# Designing a nanobody against a 4Fe-4S ferredoxin

The target is a 4Fe-4S ferredoxin from Chloroflexota, possibly one domain of a larger protein.

Target sequence: MDEVQRRLAHIHIRSSECKGCRYCVEICPKRVYEMTTVYNELGYRVPQASHEEECIVCRRCETACPDLAIYVKRMGVRFNRRNLSVVDASYQR

Starting nanobody, numbered sequentially along the chain: QVQLVESGGGLVQPGGSLRLSCAASGFTSSILGMYWVRQAPGKGPEWLSHMDIKRGTTKYTDSVKGRFTISRDNAKNTLYLQMNSLKPDDTAVYYCVALAYLYSLSFYWGQGTQVTVSS

Here is the predicted structure of the unmutated complex.
């Protein structure tokens, strides 16, 4: 029920916008991302935030993404919610 | 030894123009993206513009869209920021930033160049 309460971030990936550059995987100092075997409608393999619990909200992935496909929502701050969501099994917190 | 060196800053009147340059050296072919970032006194950094090197695509924040243009001279490894219709609110230190894969993928910052827009 509460297994996600210790997370600093919830990560939204707009997989439909992603062009598979893998920068998010490589730039993340906490190895939050892994490439999946899922292809989007553009034909690119897309990442997922497999280790979201390791995120430190540094936002390097947002900055590096050339497609603006990633949004990092900071958890534990009640007023820092966003409407932006992604196809993945995204979750607040 | 990698280095980013900005130049072209200075004092300009409102409505004027400046062109900033950023010379990159020591990166070889490792640069994947280039950015212009500014920081006004007492404020956090503002990421103004991005150029993806492989795709050649450019992006701008709303505050500068239509007034600033990022461009690159591939032969000289030089990034430019053409700034038109300058306003006092554009006063800041302007930084060139590179996303590059040397040992790992990381951001590399220049030392900045001051732009002051005042009457």

All structures and binding outcomes here are computational predictions, and none is an experimental measurement.

## 1. Phe107 to Val

Mutating the binder's Phe107, in CDR3, to Val gives a design far inferior by the score to the starting nanobody. The phenyl ring packs against the target's Ile27, Arg60, Thr63 and Ala64, whereas the variant cannot be placed reliably. Valine is also hydrophobic, but probably too short to span this helical surface.

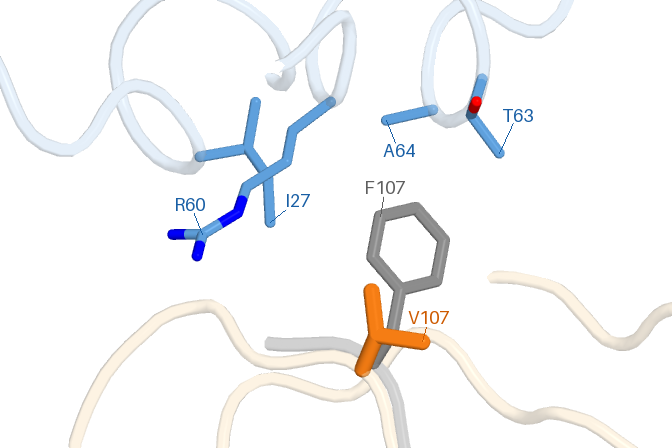
Phe107 to Val, overlaid on the earlier pose, with the old side chain gray, the new one orange and the target's Ile27, Arg60, Thr63 and Ala64 blue. In every panel, a dashed line is a polar contact in that particular model; some don't hold up in repeat predictions, and the text doesn't count them.

## 2. Tyr35 to Lys

Changing the binder's Tyr35, in CDR1, to Lys is also far inferior by the score. Tyrosine rests against the target's Thr63 and hydrogen-bonds to its backbone. Lysine can donate hydrogen bonds too, but no dependable pose emerges, suggesting that it cannot take over that role in these surroundings. The starting design remains the running best.

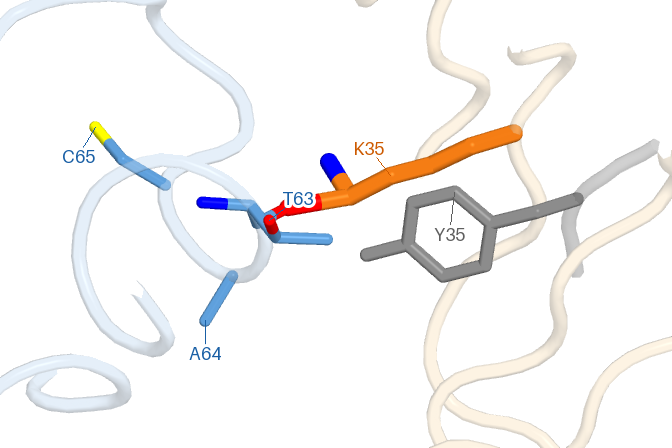
Tyr35 to Lys near the target's Thr63, Ala64 and Cys65.

## 3. Tyr101 to Arg

With the binder's CDR3 residue Tyr101 mutated to Arg, the design is far superior by the score. Tyrosine only grazes the target's Glu26, while arginine forms a salt bridge with it. Pairing a long, positive side chain with this carboxylate is the likely source of the gain. Arg101 is carried forward in the new running best.

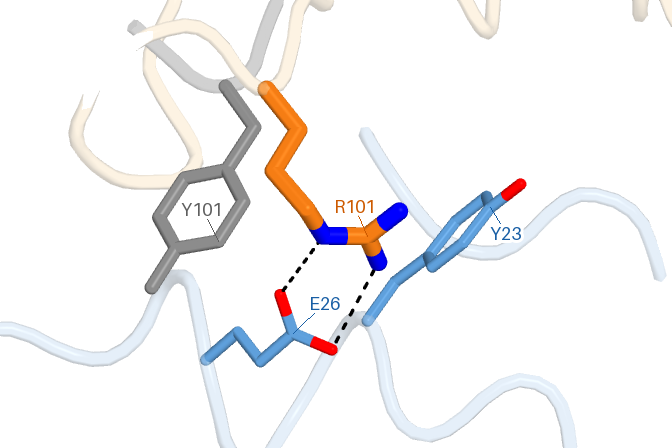
Tyr101 to Arg beside the target's Tyr23 and Glu26.

## 4. Tyr35 to Lys

Tyr35 to Lys, now in a binder carrying Arg101, proves far inferior to the running best by the score. The pose shifts, and lysine lies against the target's Thr63 without reproducing tyrosine's backbone hydrogen bond. Bringing a charge into an interface without a polar partner is generally costly, which may be the problem here.

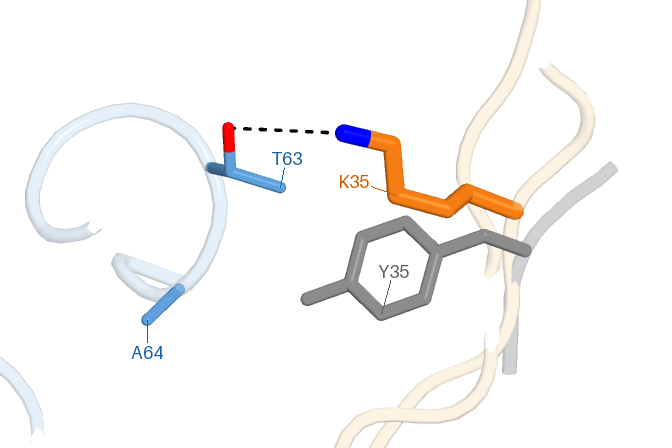
Tyr35 to Lys with the target's Thr63 and Ala64.

## 5. Phe107 to Val

By the score, Phe107 to Val in the Arg101 binder is far inferior to the running best. Valine touches the target's Thr63 but loses the ring's contacts with Ile27, Arg60 and Ala64. This supports the idea that position 107 needs reach as well as hydrophobicity.

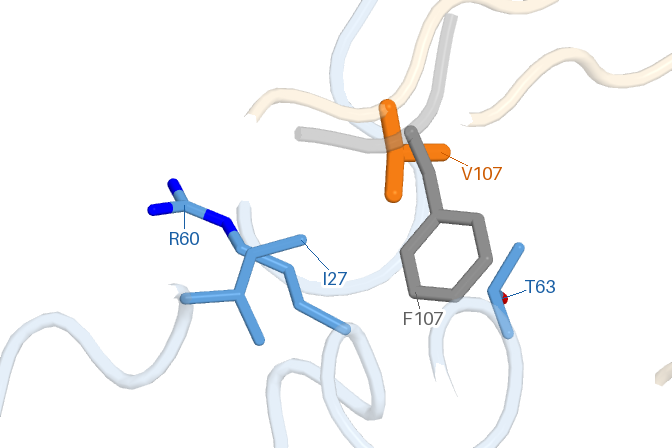
Phe107 to Val, with the old binder overlaid on the new pose, near the target's Ile27, Arg60 and Thr63.

## 6. Leu99 to Val and Phe107 to Leu

Two mutations in the binder's CDR3, Leu99 to Val and Phe107 to Leu, together give a design superior by the score. Val99 keeps the contact with the target's Tyr23 but gives up Ala64. Leu107 retains the ring's partners, Ile27, Arg60, Thr63 and Ala64, so an aromatic side chain appears unnecessary there.

The pose also shifts. The binder's Tyr35 moves its packing and backbone hydrogen bond from the target's Thr63 to Ala64, and framework Trp47 gains a hydrogen bond to the Thr63 backbone. The binder's Arg55 no longer sits close to the like charge of the target's Lys19. The smaller side chains may let the nanobody settle more comfortably, though neither mutation can be credited alone. Both enter the running best.

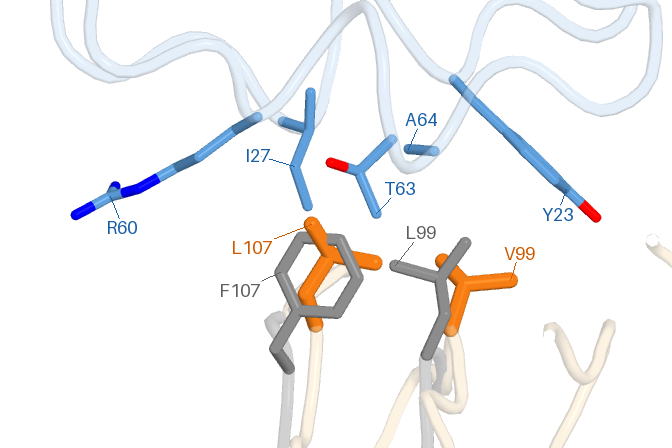
Leu99 to Val and Phe107 to Leu against the target's Tyr23, Ile27, Arg60, Thr63 and Ala64.

## 7. Leu32 to Phe

Replacing the binder's Leu32, in CDR1, with Phe leaves the design far inferior by the score. Leucine packs against the target's Tyr23, but the variant has no well-defined binding mode. Although two aromatic rings can pair favorably, there may be too little room here for the larger, stiffer side chain.

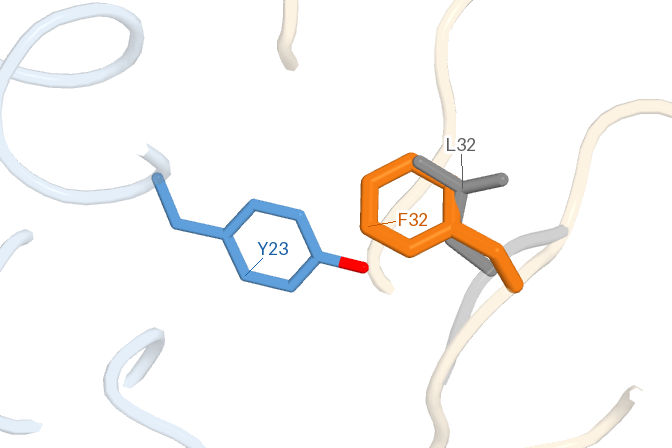
Leu32 to Phe, overlaid on the earlier pose, beside the target's Tyr23.

## 8. Leu105 to His

The design with Leu105 to His, in the binder's CDR3, is far inferior by the score. Leucine nestles against Tyr23, Glu26 and Ile27 on a target helix, and with histidine the placement becomes uncertain. A flat, polar ring is plausibly a poor substitute for a branched hydrocarbon on this patch.

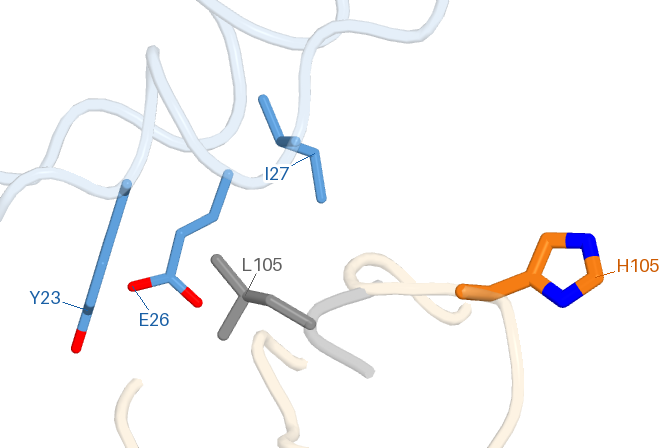
Leu105 to His, overlaid on the earlier pose, with the target's Tyr23, Glu26 and Ile27.

## 9. Val97 to Ile

Mutating the binder's Val97, at the base of CDR3, to Ile leaves the design about level with the running best by the score. The extra carbon turns a glancing contact with the target's Thr63 into proper packing, yet brings no clear predicted benefit. The running best keeps Val97.

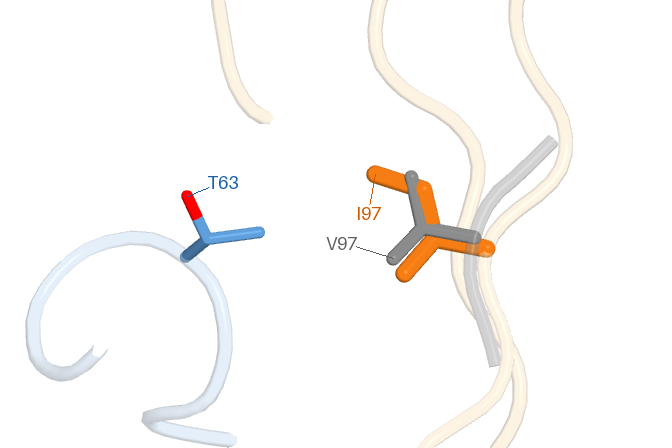
Val97 to Ile next to the target's Thr63.

## 10. Leu105 to Phe

Leu105 to Phe in the binder comes out far inferior by the score. Leucine's packing against the target's Tyr23, Glu26 and Ile27 gives way to an unreliable pose. Since phenylalanine is nonpolar, polarity cannot explain both substitutions at this position. A simpler inference is that the site suits leucine's shape better than a ring.

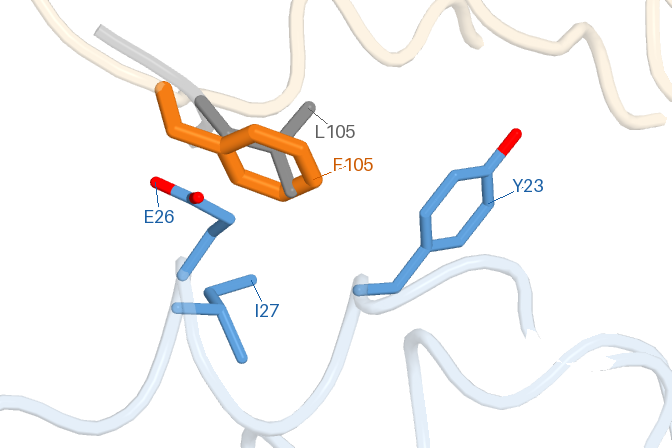
Leu105 to Phe near the target's Tyr23, Glu26 and Ile27.

## 11. Leu107 to Thr

Changing the binder's Leu107 to Thr yields a design far inferior by the score. Leucine spans the target's Ile27, Arg60, Thr63 and Ala64, while the threonine variant cannot be positioned with confidence. Like valine, threonine is short and branches close to the backbone, so it probably leaves this site underfilled. It also brings a hydroxyl to a largely nonpolar contact.

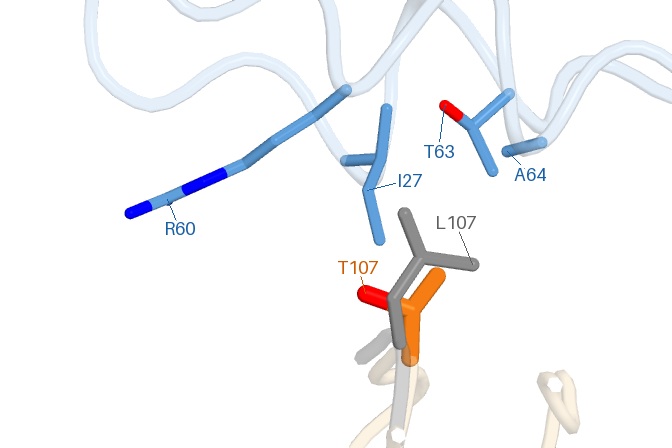
Leu107 to Thr, overlaid on the earlier pose, with the target's Ile27, Arg60, Thr63 and Ala64.

## 12. Arg101 to Asn

When the binder's Arg101 becomes Asn, the result is far inferior by the score. Short, neutral asparagine cannot replace the salt bridge to the target's Glu26, and no convincing pose is found. Together with the earlier tyrosine, this suggests that hydrogen-bonding ability alone is insufficient and that arginine's charge and reach matter.

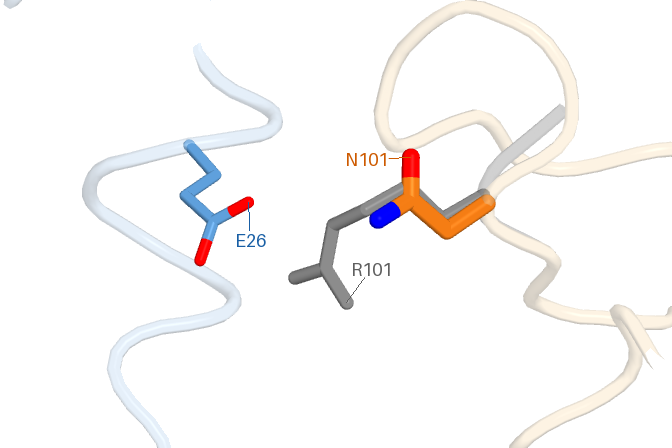
Arg101 to Asn, overlaid on the earlier pose, near the target's Glu26.

## 13. Tyr35 to Phe and Ser106 to Thr

Combining Tyr35 to Phe in the binder's CDR1 with Ser106 to Thr in its CDR3 is far inferior by the score. Phe35 packs on the target's Thr63 and Ala64 but lacks tyrosine's hydrogen bond to the Ala64 backbone. Position 106 only brushes the target's Ile27 with either side chain.

Elsewhere, the binder's Trp47 loses a hydrogen bond to the target's Cys65 backbone, and the binder's Lys59 gains one to the Asp67 backbone. The missing hydroxyl at position 35 is a plausible cause of the decline, but the two mutations are not tested separately.

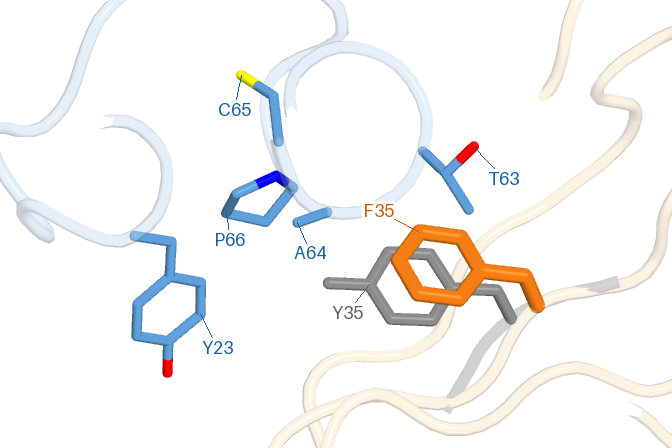
Tyr35 to Phe among the target's Tyr23, Thr63, Ala64, Cys65 and Pro66.

## 14. His50 to Met and Arg101 to Tyr

The binder with His50 to Met in CDR2 and Arg101 to Tyr in CDR3 is far inferior by the score. His50 packs against the target's Pro66 and Arg101 pairs with Glu26, whereas the double mutant has no trustworthy pose. Losing the salt bridge could account for this, given the earlier results at position 101, so methionine's own effect remains unknown.

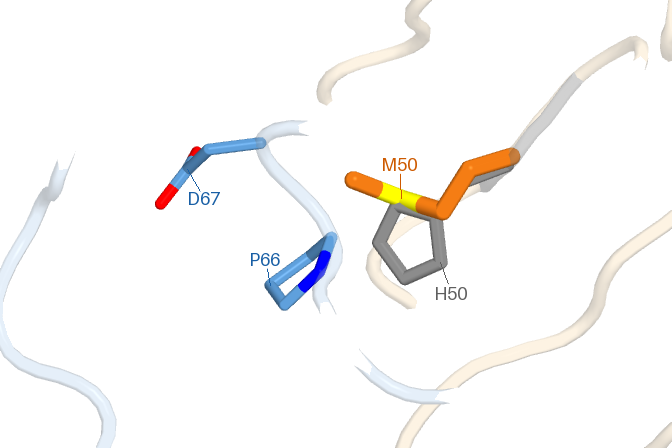
His50 to Met, overlaid on the earlier pose, beside the target's Pro66 and Asp67.

## 15. His50 to Tyr

On its own, His50 to Tyr makes the binder far inferior by the score. Tyrosine still packs against the target's Pro66, and the binder's Lys59 gains a hydrogen bond to the target's Asp67 backbone. These contacts do not explain the drop, though the larger ring may fit less well.

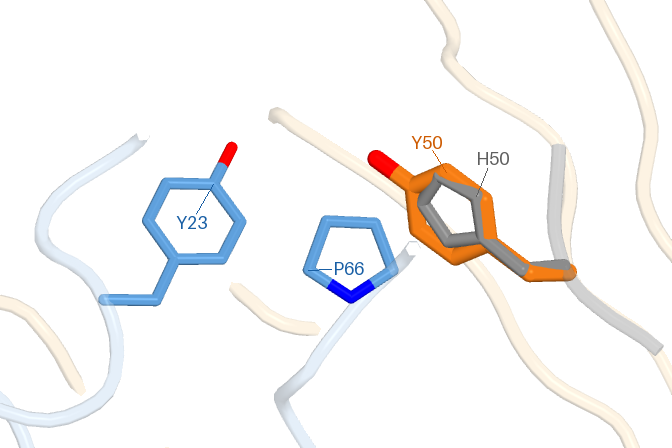
His50 to Tyr with the target's Tyr23 and Pro66.

## 16. Tyr35 to Lys

Tyr35 to Lys, in a binder carrying Val99, Arg101 and Leu107, is superior by the score. Tyrosine packs on the target's Ala64 and hydrogen-bonds to its backbone. Lysine instead lies along Thr63 and hydrogen-bonds to the backbones of Thr63 and Cys65.

The pose shifts, bringing the binder's framework Pro45 against the target's Arg59, and Trp47 against Arg59 and Glu62. In exchange, Trp47 loses its hydrogen bonds to the Thr63 and Cys65 backbones and its contact with Leu68.

The same mutation is far inferior in designs 2 and 4, and this binder differs from design 4 only by Val99 and Leu107. That pair probably allows a pose in which backbone carbonyls satisfy lysine's charged tip. Lys35 joins the running best.

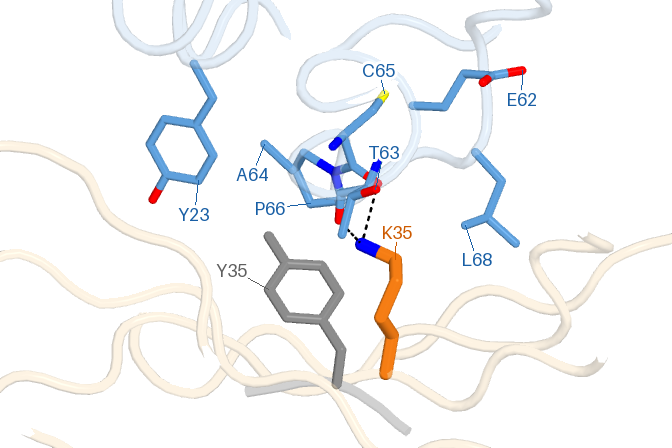
Tyr35 to Lys among the target's Tyr23, Glu62, Thr63, Ala64, Cys65, Pro66 and Leu68.

## 17. Lys59 to Tyr

Mutating the binder's Lys59, in CDR2, to Tyr gives a design far inferior by the score. Lysine forms a salt bridge with the target's Glu17 and packs against Asp67 and Leu68. Tyrosine keeps only the Leu68 contact, suggesting that this acidic neighborhood favors a flexible, positive side chain.

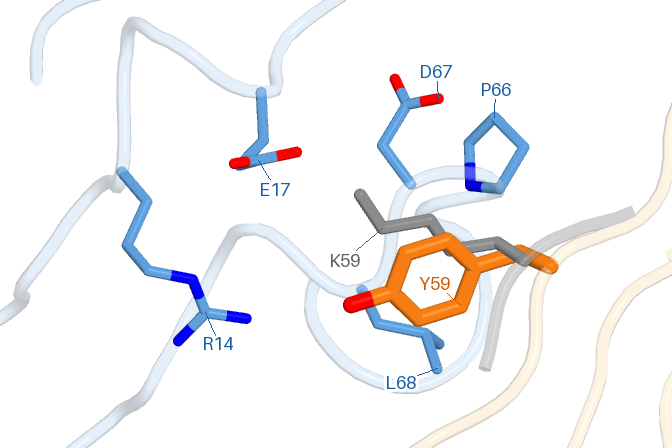
Lys59 to Tyr near the target's Arg14, Glu17, Pro66, Asp67 and Leu68.

## What this target wants from a binder

The overall best is design 16, which carries Tyr35 to Lys, Leu99 to Val, Tyr101 to Arg and Phe107 to Leu. It is far superior to the start by the score, and its interface is predicted with confidence.

Final sequence: QVQLVESGGGLVQPGGSLRLSCAASGFTSSILGMKWVRQAPGKGPEWLSHMDIKRGTTKYTDSVKGRFTISRDNAKNTLYLQMNSLKPDDTAVYYCVAVARLYSLSLYWGQGTQVTVSS

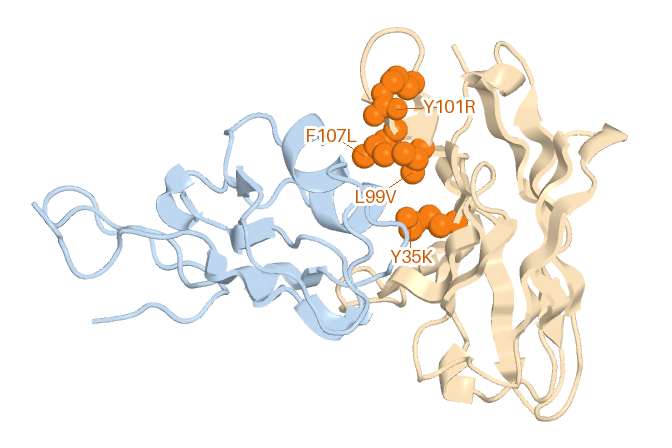
The final complex, with the target pale blue, the binder pale orange and the side chains that differ from the start as orange spheres.

The predictions favor an aliphatic core. The binder's Leu32, Val99 and Leu105 gather around the target's Tyr23, while Leu107 spans Ile27, Arg60, Thr63 and Ala64. They also favor positive side chains facing the target's acids, with Arg101 paired to Glu26 and Lys59 to Glu17.

Binder position 35 appears to need a hydrogen-bond donor for the target's backbone around Thr63 to Cys65. Tyrosine serves, and lysine is preferred only in the presence of Val99 and Leu107. His50 is best kept against the target's Pro66. Framework Pro45, Trp47 and Trp109 add packing around the target's Arg59, Glu62 and Thr63, although their importance is untested.

For predicted binding, avoid rings at binder positions 32 and 105, short side chains at 107, tyrosine at 50, and neutral replacements for Arg101 or Lys59.